# Nanobody mutations against a DUF7683 domain-containing protein (Dyadobacter), one mutant at a time

The most distinctive residue of this site is a methionine in a target loop: nanobody side chains from two CDRs and the framework crowd around it. Next to it sits a serine that the binder holds by hydrogen bonds. Beyond the loop, a target strand offers its backbone, and acidic side chains are scattered all around. The target may be one domain of a longer protein.

Target sequence: MKIKRVIFVYDKTNEDLIDEILIDISIESLKSIFTPYEDDPNLIMSYDITEEQTSQLQLFKSIDFDFLNNIYQMECYQE

Starting nanobody (VHH): EVQLVESGGGVVQPGGSLRLSCVASRITISRRSMAWYRQTPGNQRDWLATINALGHGVYADSVKGRFTVSRDNAKNTVYLQMNSLRPEDTALYYCRDGYYGYWGQGTLVTVSS

Predicted complex (target, then binder):
């Protein structure tokens, strides 16, 4: 199973998806940033990104987070 | 209060098809991943597929190419299209929301000749 990690960016007001940011990050690094849901050990589900995660995520990609205007979620695709 | 209700299970012959539905109430699924699992007696629930908020599916190797997950956000519903069914697909099928961890009650699929 091959998984690509992506951050979905939503406009907070109208809830439209406005961007997708591919991020090259291992499952081990993701587990250090996010706590997996009990039944989702491989972090396949959606995870909210809050200000708490930003410093660690920026080690892997330079991202200008704007939490006043946007919602960010960690997502994935299968190749 | 929050409910996920699976339906569409039944008895089908090997090689047949079924389409399962999962209707959510009291939560909106439109920006959430949703997942399908199945369970046989005496075993843990097995993850089958997850559909992300844009409708892209991620599949376990055991079902990839045979099962397709989809969503209709206007109806607050996710689907699992199951093709080329085998006796080993006999199980209780559950949906799960990808954020709060709510589960449905399950719908039974029996694949038998």

Both chains are numbered sequentially from their first residue, so these are not standard antibody numbers. The methionine is the target's M45, the serine S46, and the strand runs through E75, C76, Y77 and Q78. No experiment stands behind any of this: structures and binding effects alike are computer predictions. Each mutant is built on the reference, meaning the best design so far.

## R32I, S33A, L54I, R96S

This mutant changes two CDR1 residues, one in CDR2 and one in CDR3. In the reference, R32 only grazes the target's S46 and Q73. S33 packs against M45 and S46 and hydrogen-bonds with S46 through both its backbone and its side chain. L54 packs on the target's F8 and L17, and R96 lies on M45.

Together, these mutations within the binding region are predicted to disfavor binding strongly. The starting design stays the reference. The model gives no reliable placement for the mutant, so its new contacts can't be read. One possible factor is the loss of R96's positive charge in front of an acidic target, but the group doesn't isolate it.

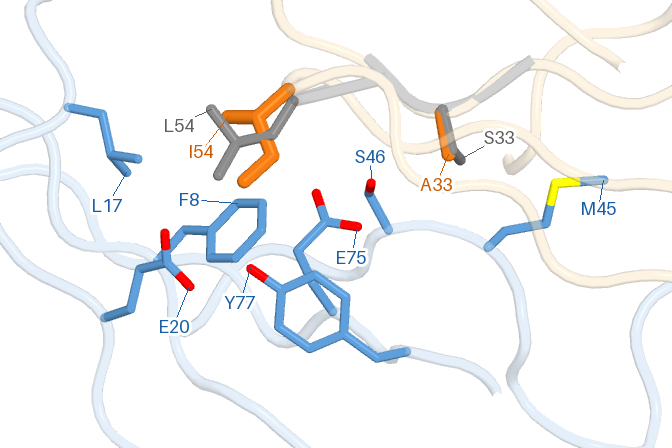
Close-up of S33A and L54I laid onto the earlier design's pose, old side chains gray, new ones orange, and target residues including F8, L17, M45 and S46 blue. These views use one predicted model apiece and draw its polar contacts as dashes; only those that persist from model to model count as bonds in the text.

## G57P

G57 sits in CDR2 and makes only marginal contact with the target's Q78. The mutation swaps the most flexible residue for the most rigid one.

The binder with G57P is predicted to match the running best, so the reference doesn't change. P57 now forms a backbone-to-backbone hydrogen bond with Q78, and G98 forms one with S46. V58 also reaches the target's I3 and Y77. Against that, R31 loses its backbone hydrogen bond to Q73. Gains and losses may simply cancel.

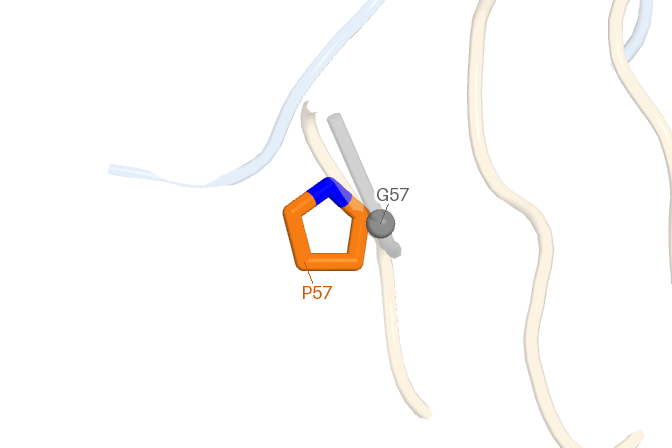
Close-up of G57P, with no target residue close enough to be drawn.

## N52D, L54N, Y59W, G98D

Three of these are in CDR2 and one in CDR3. N52 packs on F8 and its side chain hydrogen-bonds to the backbone of C76. L54 covers F8 and L17, Y59 uses its backbone to bond with Q78, and G98 brushes past the target's Y37, M45 and S46.

With all four in place, the binder plausibly binds the target much worse, according to the prediction. The reference stands. No dependable pose comes out, so the contacts can't explain the drop. A likely contributor is charge: two new aspartates face a site already rich in acids.

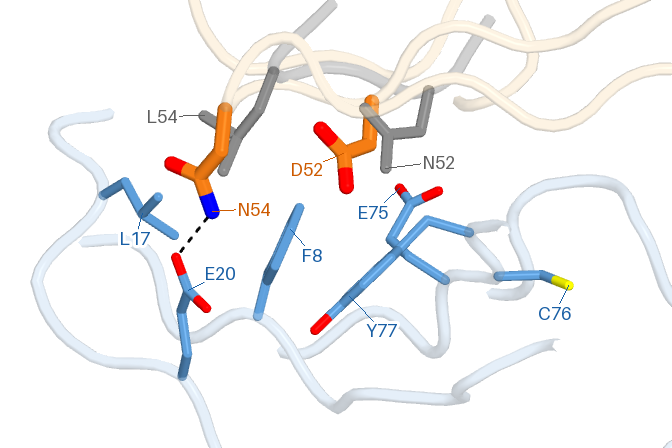
Close-up of N52D and L54N, with target residues including F8, L17, E75 and C76.

## S33E

This one returns to S33 in CDR1, alone this time. The serine packs on M45 and S46 and hydrogen-bonds with S46 through backbone and side chain. Glutamate is longer and negatively charged.

Looking at S33E, the predicted binding verdict is strongly unfavorable, and the reference is kept. The modelled complex is too uncertain to list new contacts. The probable reason is a bulky negative charge placed near the target's own E75.

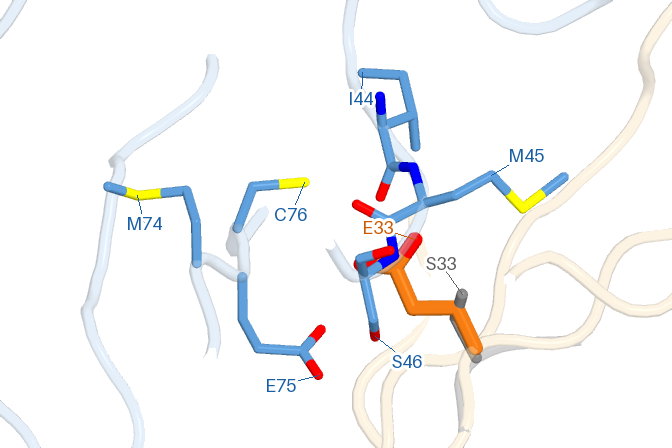
Close-up of S33E laid onto the earlier design's pose, with target residues including M45, S46 and E75.

## G57A

Back to G57 in CDR2, which barely reaches Q78. Alanine adds a single methyl group.

G57A is predicted to weaken affinity for the target, plainly but not drastically. The reference remains as it was. A57 gains the same backbone bond with Q78 that P57 makes, W47 now packs on I44, L54 on E20 and V58 on I3. R31 again loses its backbone bond to Q73, but here S33 and T50 also lose their packing on M45. That last loss is what separates this mutant from G57P, so it may be what costs binding.

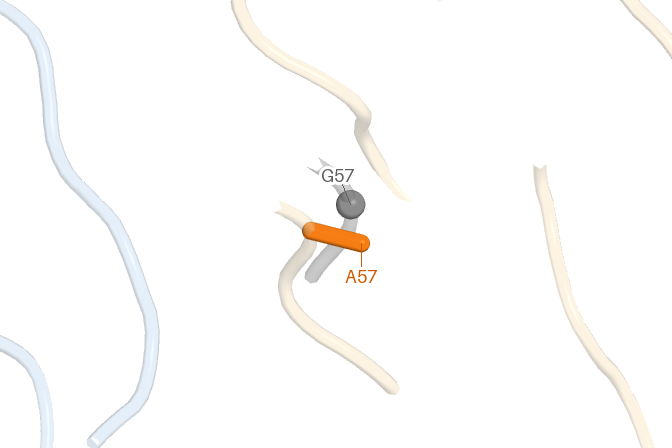
Close-up of G57A, with no target residue close enough to be drawn.

## R31F

R31, in CDR1, packs on the target's Y10 and E15, forms a salt bridge with E15, and hydrogen-bonds to Q73 through its backbone. Phenylalanine keeps the bulk and drops the charge.

R31F, within the binding region, is predicted to have a neutral influence on binding, and the reference carries on. F31 still packs on Y10 and E15, without the salt bridge or the backbone bond. Elsewhere, K64 gains a hydrogen bond to the backbone of E79, while A53 comes off F8 and Y99 no longer packs on D48. An aromatic ring against Y10 may make up for the lost charge pairing.

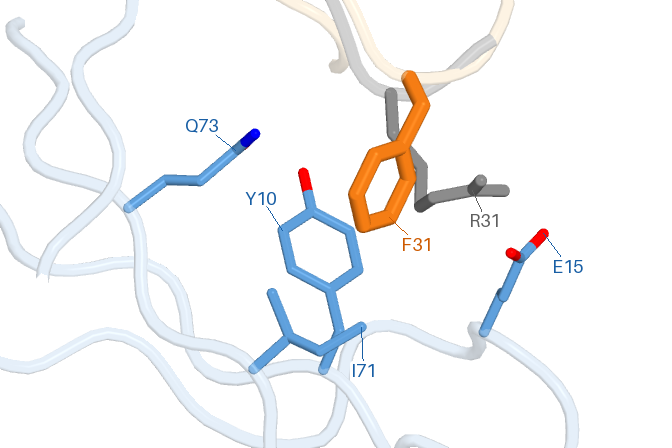
Close-up of R31F, with target residues Y10, E15, I71 and Q73.

## A53F

A53 is a small CDR2 residue resting on the target's F8. The mutation puts a full aromatic ring there.

The binder with A53F is predicted to underperform the running best by a wide margin, so the reference holds. The model can't settle on a pose. On paper, two aromatic rings could stack, so the likelier problem is size: the space beside F8 seems to have been filled by a methyl group already.

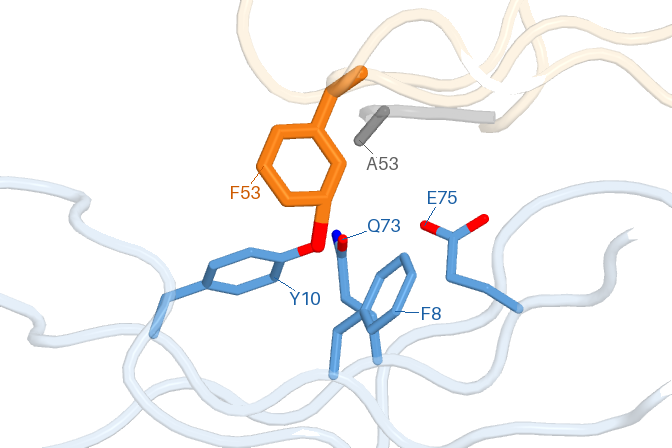
Close-up of A53F, with target residues F8, Y10, Q73 and E75.

## R31L, G57A, Y59P, Y99R

This mutant touches all three CDRs. R31 packs on Y10 and E15, with its salt bridge to E15 and backbone bond to Q73. G57 hardly touches Q78, Y59 bonds to Q78 through its backbone, and Y99 in CDR3 packs on and hydrogen-bonds with the target's D48.

With the four mutations in place, the binder plausibly binds the target far worse, as modelled. The reference is unchanged, and there is no trustworthy pose to inspect. G57A alone was already predicted to hurt. Y59P is another suspect, since proline has less backbone hydrogen-bonding capacity, but the group can't separate them.

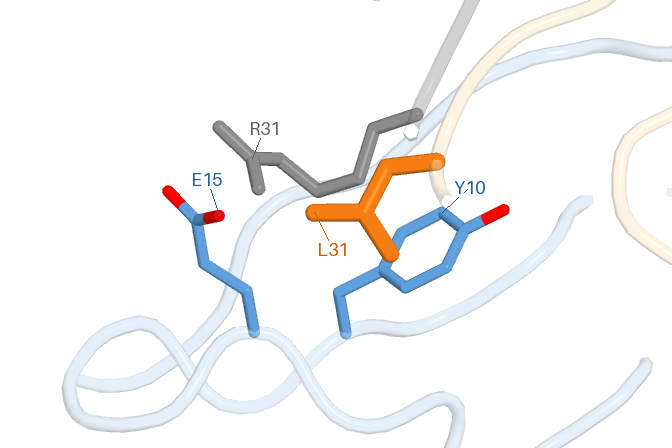
Close-up of R31L, with target residues Y10 and E15.

## R31Y, L54E, V58I, G98Y

R31 makes the contacts just described. L54 packs on F8 and L17, V58 in CDR2 packs on I44 and Q78, and G98 in CDR3 skims Y37, M45 and S46.

Looking at this combination, the predicted verdict is strongly unfavorable, and the reference stays put. Again the complex isn't predicted with any certainty. L54E stands out as a plausible cause, because it sets a negative charge against the greasy F8 and L17.

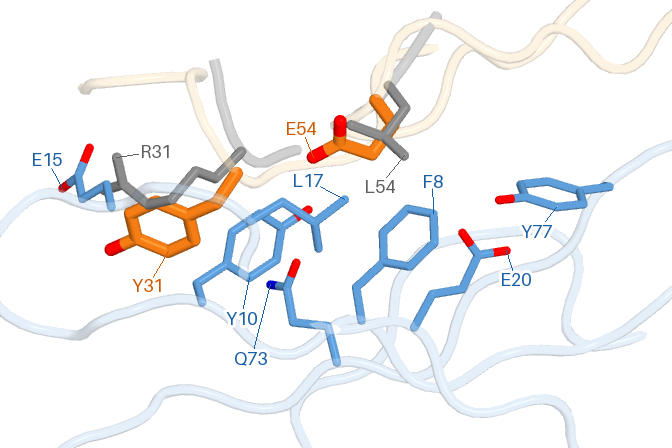
Close-up of R31Y and L54E, with target residues including F8, Y10, E15, L17 and E20.

## S33A

Here S33 changes alone, to alanine. The serine's contacts are packing on M45 and S46, plus backbone and side-chain hydrogen bonds with S46. Alanine can't make the side-chain ones.

S33A is predicted to improve affinity for the target by a large margin, and it becomes the new reference. A33 keeps its packing on M45 and its backbone bond to S46. W47 now packs on I44, N52 on E75, and A53 gains a backbone bond to E75; R31's backbone bond to Q73 and T50's packing on M45 go. Probably a small nonpolar residue suits the spot beside M45 better than a hydroxyl. S33A was also in the first mutant, so that drop more likely came from its companions or from the combination.

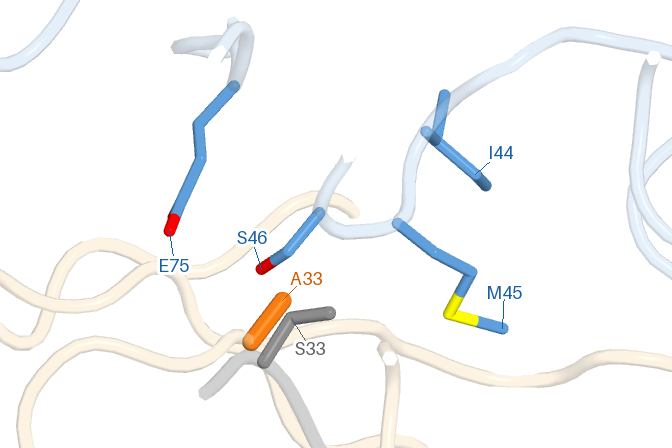
Close-up of S33A, with target residues I44, M45, S46 and E75.

## R31S, H56R, V58I, Y59Q

In the new reference, R31 packs on Y10 and E15 and salt-bridges E15. H56 packs on Y77, V58 on Y77 and Q78, and Y59 keeps its backbone bond to Q78.

Together, these mutations are predicted to disfavor binding, to a plain degree, so they aren't carried forward. The contacts look mixed. R56 forms a salt bridge with the target's E20 and still packs on Y77, I58 spreads over M1, I44, C76, Y77 and Q78, Q59 keeps the backbone bond, and G57 gains one with Q78. But S31 touches only Y10, and L54 leaves E20. Serine at 31 offers neither charge nor bulk, which may outweigh the gains.

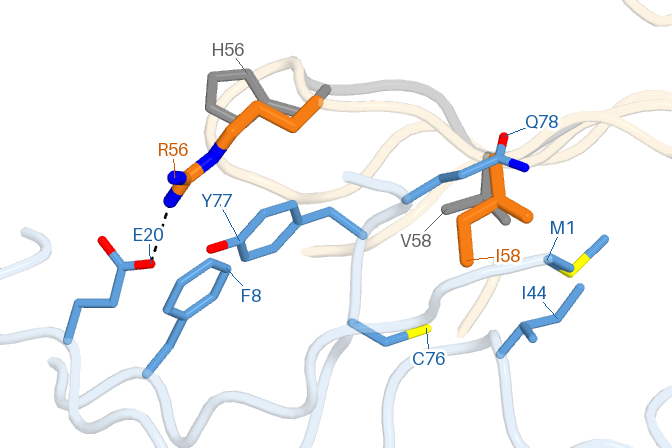
Close-up of V58I and H56R, with target residues including E20, I44, Y77 and Q78.

## S30K

S30 lies in CDR1, next to R31, and makes no lasting contact with the target. Lysine adds length and a positive charge.

The binder with S30K is predicted to outbind the running best, and it becomes the reference. The contacts don't explain why: K30 has no steady partner in this model either, and N52 even loses its packing on E75. A general attraction between the new charge and an acidic target is a reasonable guess.

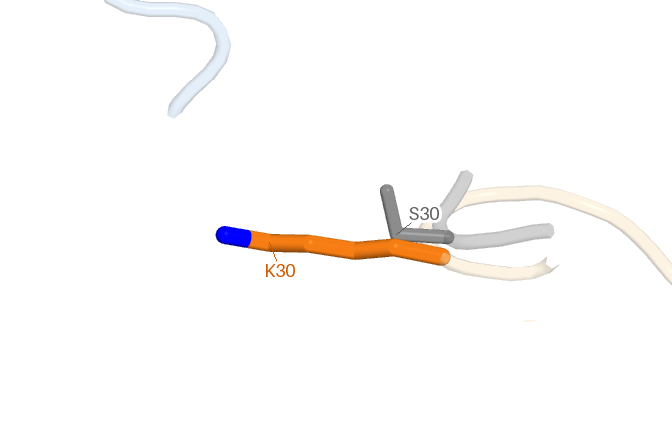
Close-up of S30K, with no target residue close enough to be drawn.

## R31P, H56K, R96F, Y99S

R31 packs on Y10 and E15 with its salt bridge, and H56 packs on Y77. In this reference, R96 packs on and salt-bridges the target's D39, while Y99 packs on S46 and D48 and hydrogen-bonds with D48.

With these four in place, the binder plausibly binds the target much worse, by prediction, and the reference stays. P31 still packs on Y10 and E15 and makes a backbone bond to Q73, K56 barely meets Y77, F96 moves to the target's Y37 and M45, and S99 bonds with Q73 instead. K30 gains a salt bridge with D16, T50 packs on M45 and A53 on Y10, while K64 leaves Q78 and G98 loses its backbone bond with S46. The lost polar partnerships with D39 and D48 are a likely part of the cost.

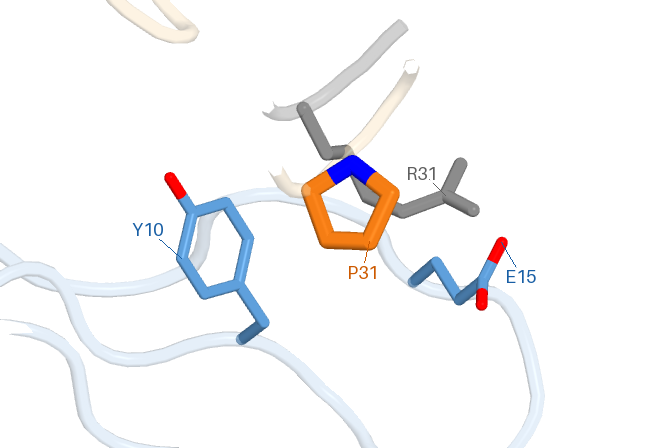
Close-up of R31P, with target residues Y10 and E15.

## A33S

This puts the original serine back at position 33, now alongside K30. A33 packs on M45 and bonds to S46 through its backbone.

Looking at A33S, the predicted verdict is strongly unfavorable, so A33 stays in the reference. S33 packs on M45 and S46 and its side chain bonds to the backbone of S46. R31 regains its backbone bond to Q73, T50 packs on M45, and R96 bonds to the backbone of E38. However, R31 no longer packs on E15, Y37 on M45, or A53 on F8. The extra hydrogen bond apparently doesn't repay burying a polar group here.

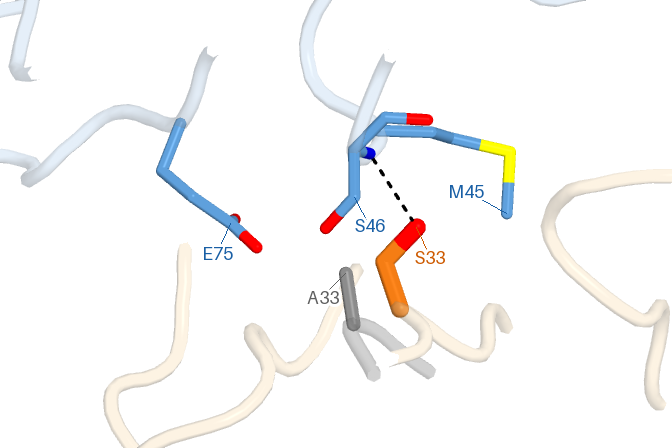
Close-up of A33S, with target residues M45, S46 and E75.

## R32H

R32 in CDR1 has only light contact with S46 and E75. Histidine is smaller and carries less positive charge.

R32H is predicted to leave affinity for the target about as it is, and the reference is retained. H32 still grazes S46. R31 gains a side-chain hydrogen bond to Q73 and R96 one to the backbone of E38, while A53 loses its backbone bond to E75, K64 leaves Q78 and R96 leaves D39. A residue that contributes so little contact is probably easy to swap.

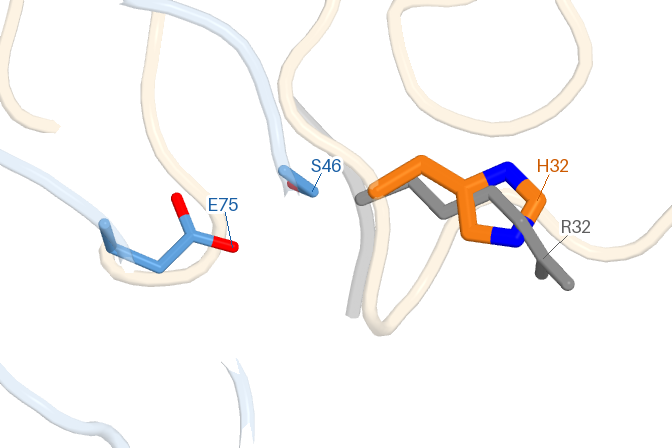
Close-up of R32H, with target residues S46 and E75.

## L54F

L54, in CDR2, packs on F8, L17 and E20. Phenylalanine is also hydrophobic, but larger and flat.

L54F, within the binding region, is predicted to disfavor binding strongly, so L54 remains in the reference. F54 still packs on F8 and L17 and loses only E20. That small change doesn't account for so large a drop; a poor fit for the bulkier ring is possible.

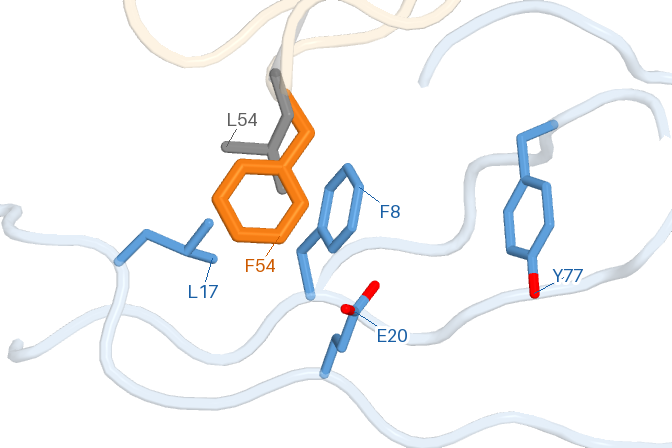
Close-up of L54F, with target residues F8, L17, E20 and Y77.

## A33D

Position 33 once more: A33 packs on M45 and bonds to S46 through its backbone. Aspartate is shorter than glutamate but equally charged.

The binder with A33D is predicted to underperform the running best by a wide margin, and the reference is unchanged. D33 packs on M45 and S46 and its side chain bonds to the backbone of S46, yet it sits close to E75, another negative charge. A35 leaves M45, and N52 loses both F8 and the backbone of C76. Repulsion from E75 is the likely reason, in line with S33E.

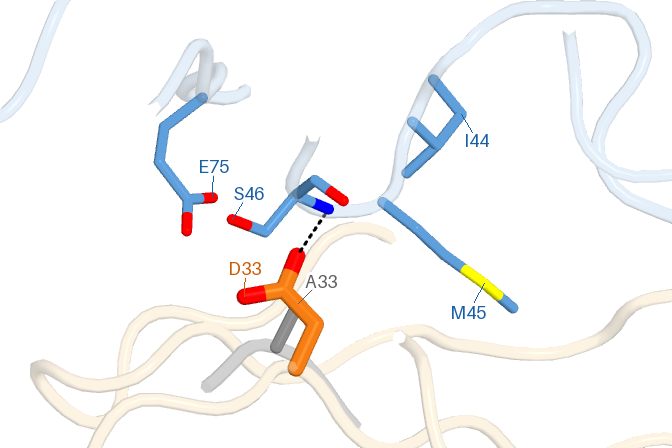
Close-up of A33D, with target residues I44, M45, S46 and E75.

## R32H, L54G, H56R, G57P

One CDR1 and three CDR2 residues change here. R32 grazes S46 and E75, L54 packs on F8, L17 and E20, H56 packs on Y77, and G57 only just meets Q78.

With all four in place, the binder plausibly binds the target better, the model predicts, and this mutant becomes the reference. R56 packs on Y77 and forms a salt bridge with E20, P57 makes a backbone bond with Q78, H32 still grazes S46, and G54 barely meets F8. K30 now salt-bridges D16 and bonds to the backbone of N14, and R31 reaches I71. W47 leaves M1, V58 leaves I44, and A53 loses its backbone bond to E75. The opposite charges of R56 and E20 probably help, though no mutant here tests H56R or L54G alone.

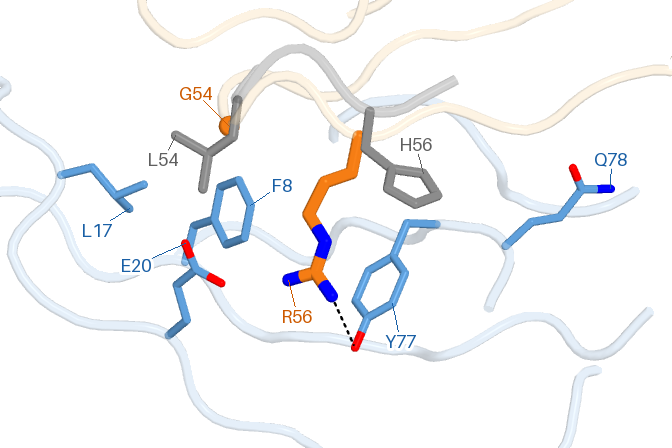
Close-up of L54G and H56R, with target residues F8, L17, E20, Y77 and Q78.

## The final design

That last mutant is the overall best, predicted to bind far better than the starting design. It carries S30K, R32H, S33A, L54G, H56R and G57P.

Final sequence: EVQLVESGGGVVQPGGSLRLSCVASRITIKRHAMAWYRQTPGNQRDWLATINAGGRPVYADSVKGRFTVSRDNAKNTVYLQMNSLRPEDTALYYCRDGYYGYWGQGTLVTVSS

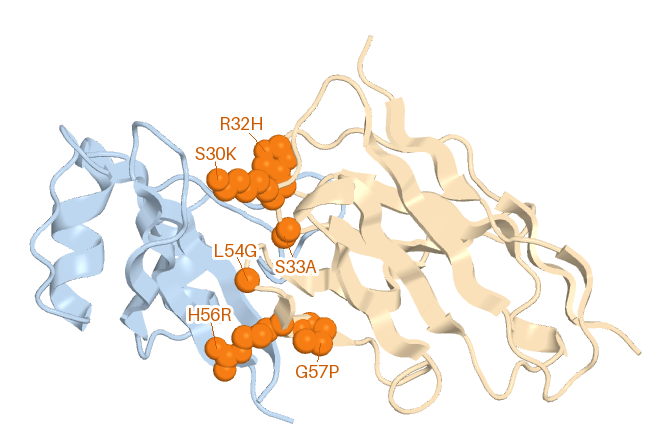
The whole final complex, target pale blue and binder pale orange, with the side chains that differ from the start as orange spheres.

## What this target wants from a binder

The clearest lesson is at position 33. Beside the target's M45 and S46, the predictions favor a small nonpolar side chain: alanine beats serine in both directions, and the acids S33E and A33D do badly near E75.

Around that core, the predictions favor positive charge facing the target's acids. K30 helps on its own and pairs with D16 in the final model. R56 pairs with E20, but it appears in one worse group and one better one, so its value is likely rather than shown. Position 31 wants bulk over Y10 and E15: arginine and phenylalanine come out level, while the other replacements appear only in losing groups.

In CDR2, keep A53 small beside F8. Avoid phenylalanine at 54; glycine is accepted there in the final combination, but its own effect is unknown. At 57, glycine and proline look equivalent by themselves, and alanine looks worse. The backbone bonds from 57 and 59 to Q78 are worth preserving, as is N52's hold on the backbone of C76.

In CDR3, R96 near E38 and D39 and Y99 on D48 are sensible to keep, since the groups that replaced them did worse, though none isolates either one. Position 32 tolerates histidine. Above all, the predictions warn against adding negative charge to a binder for this acidic surface.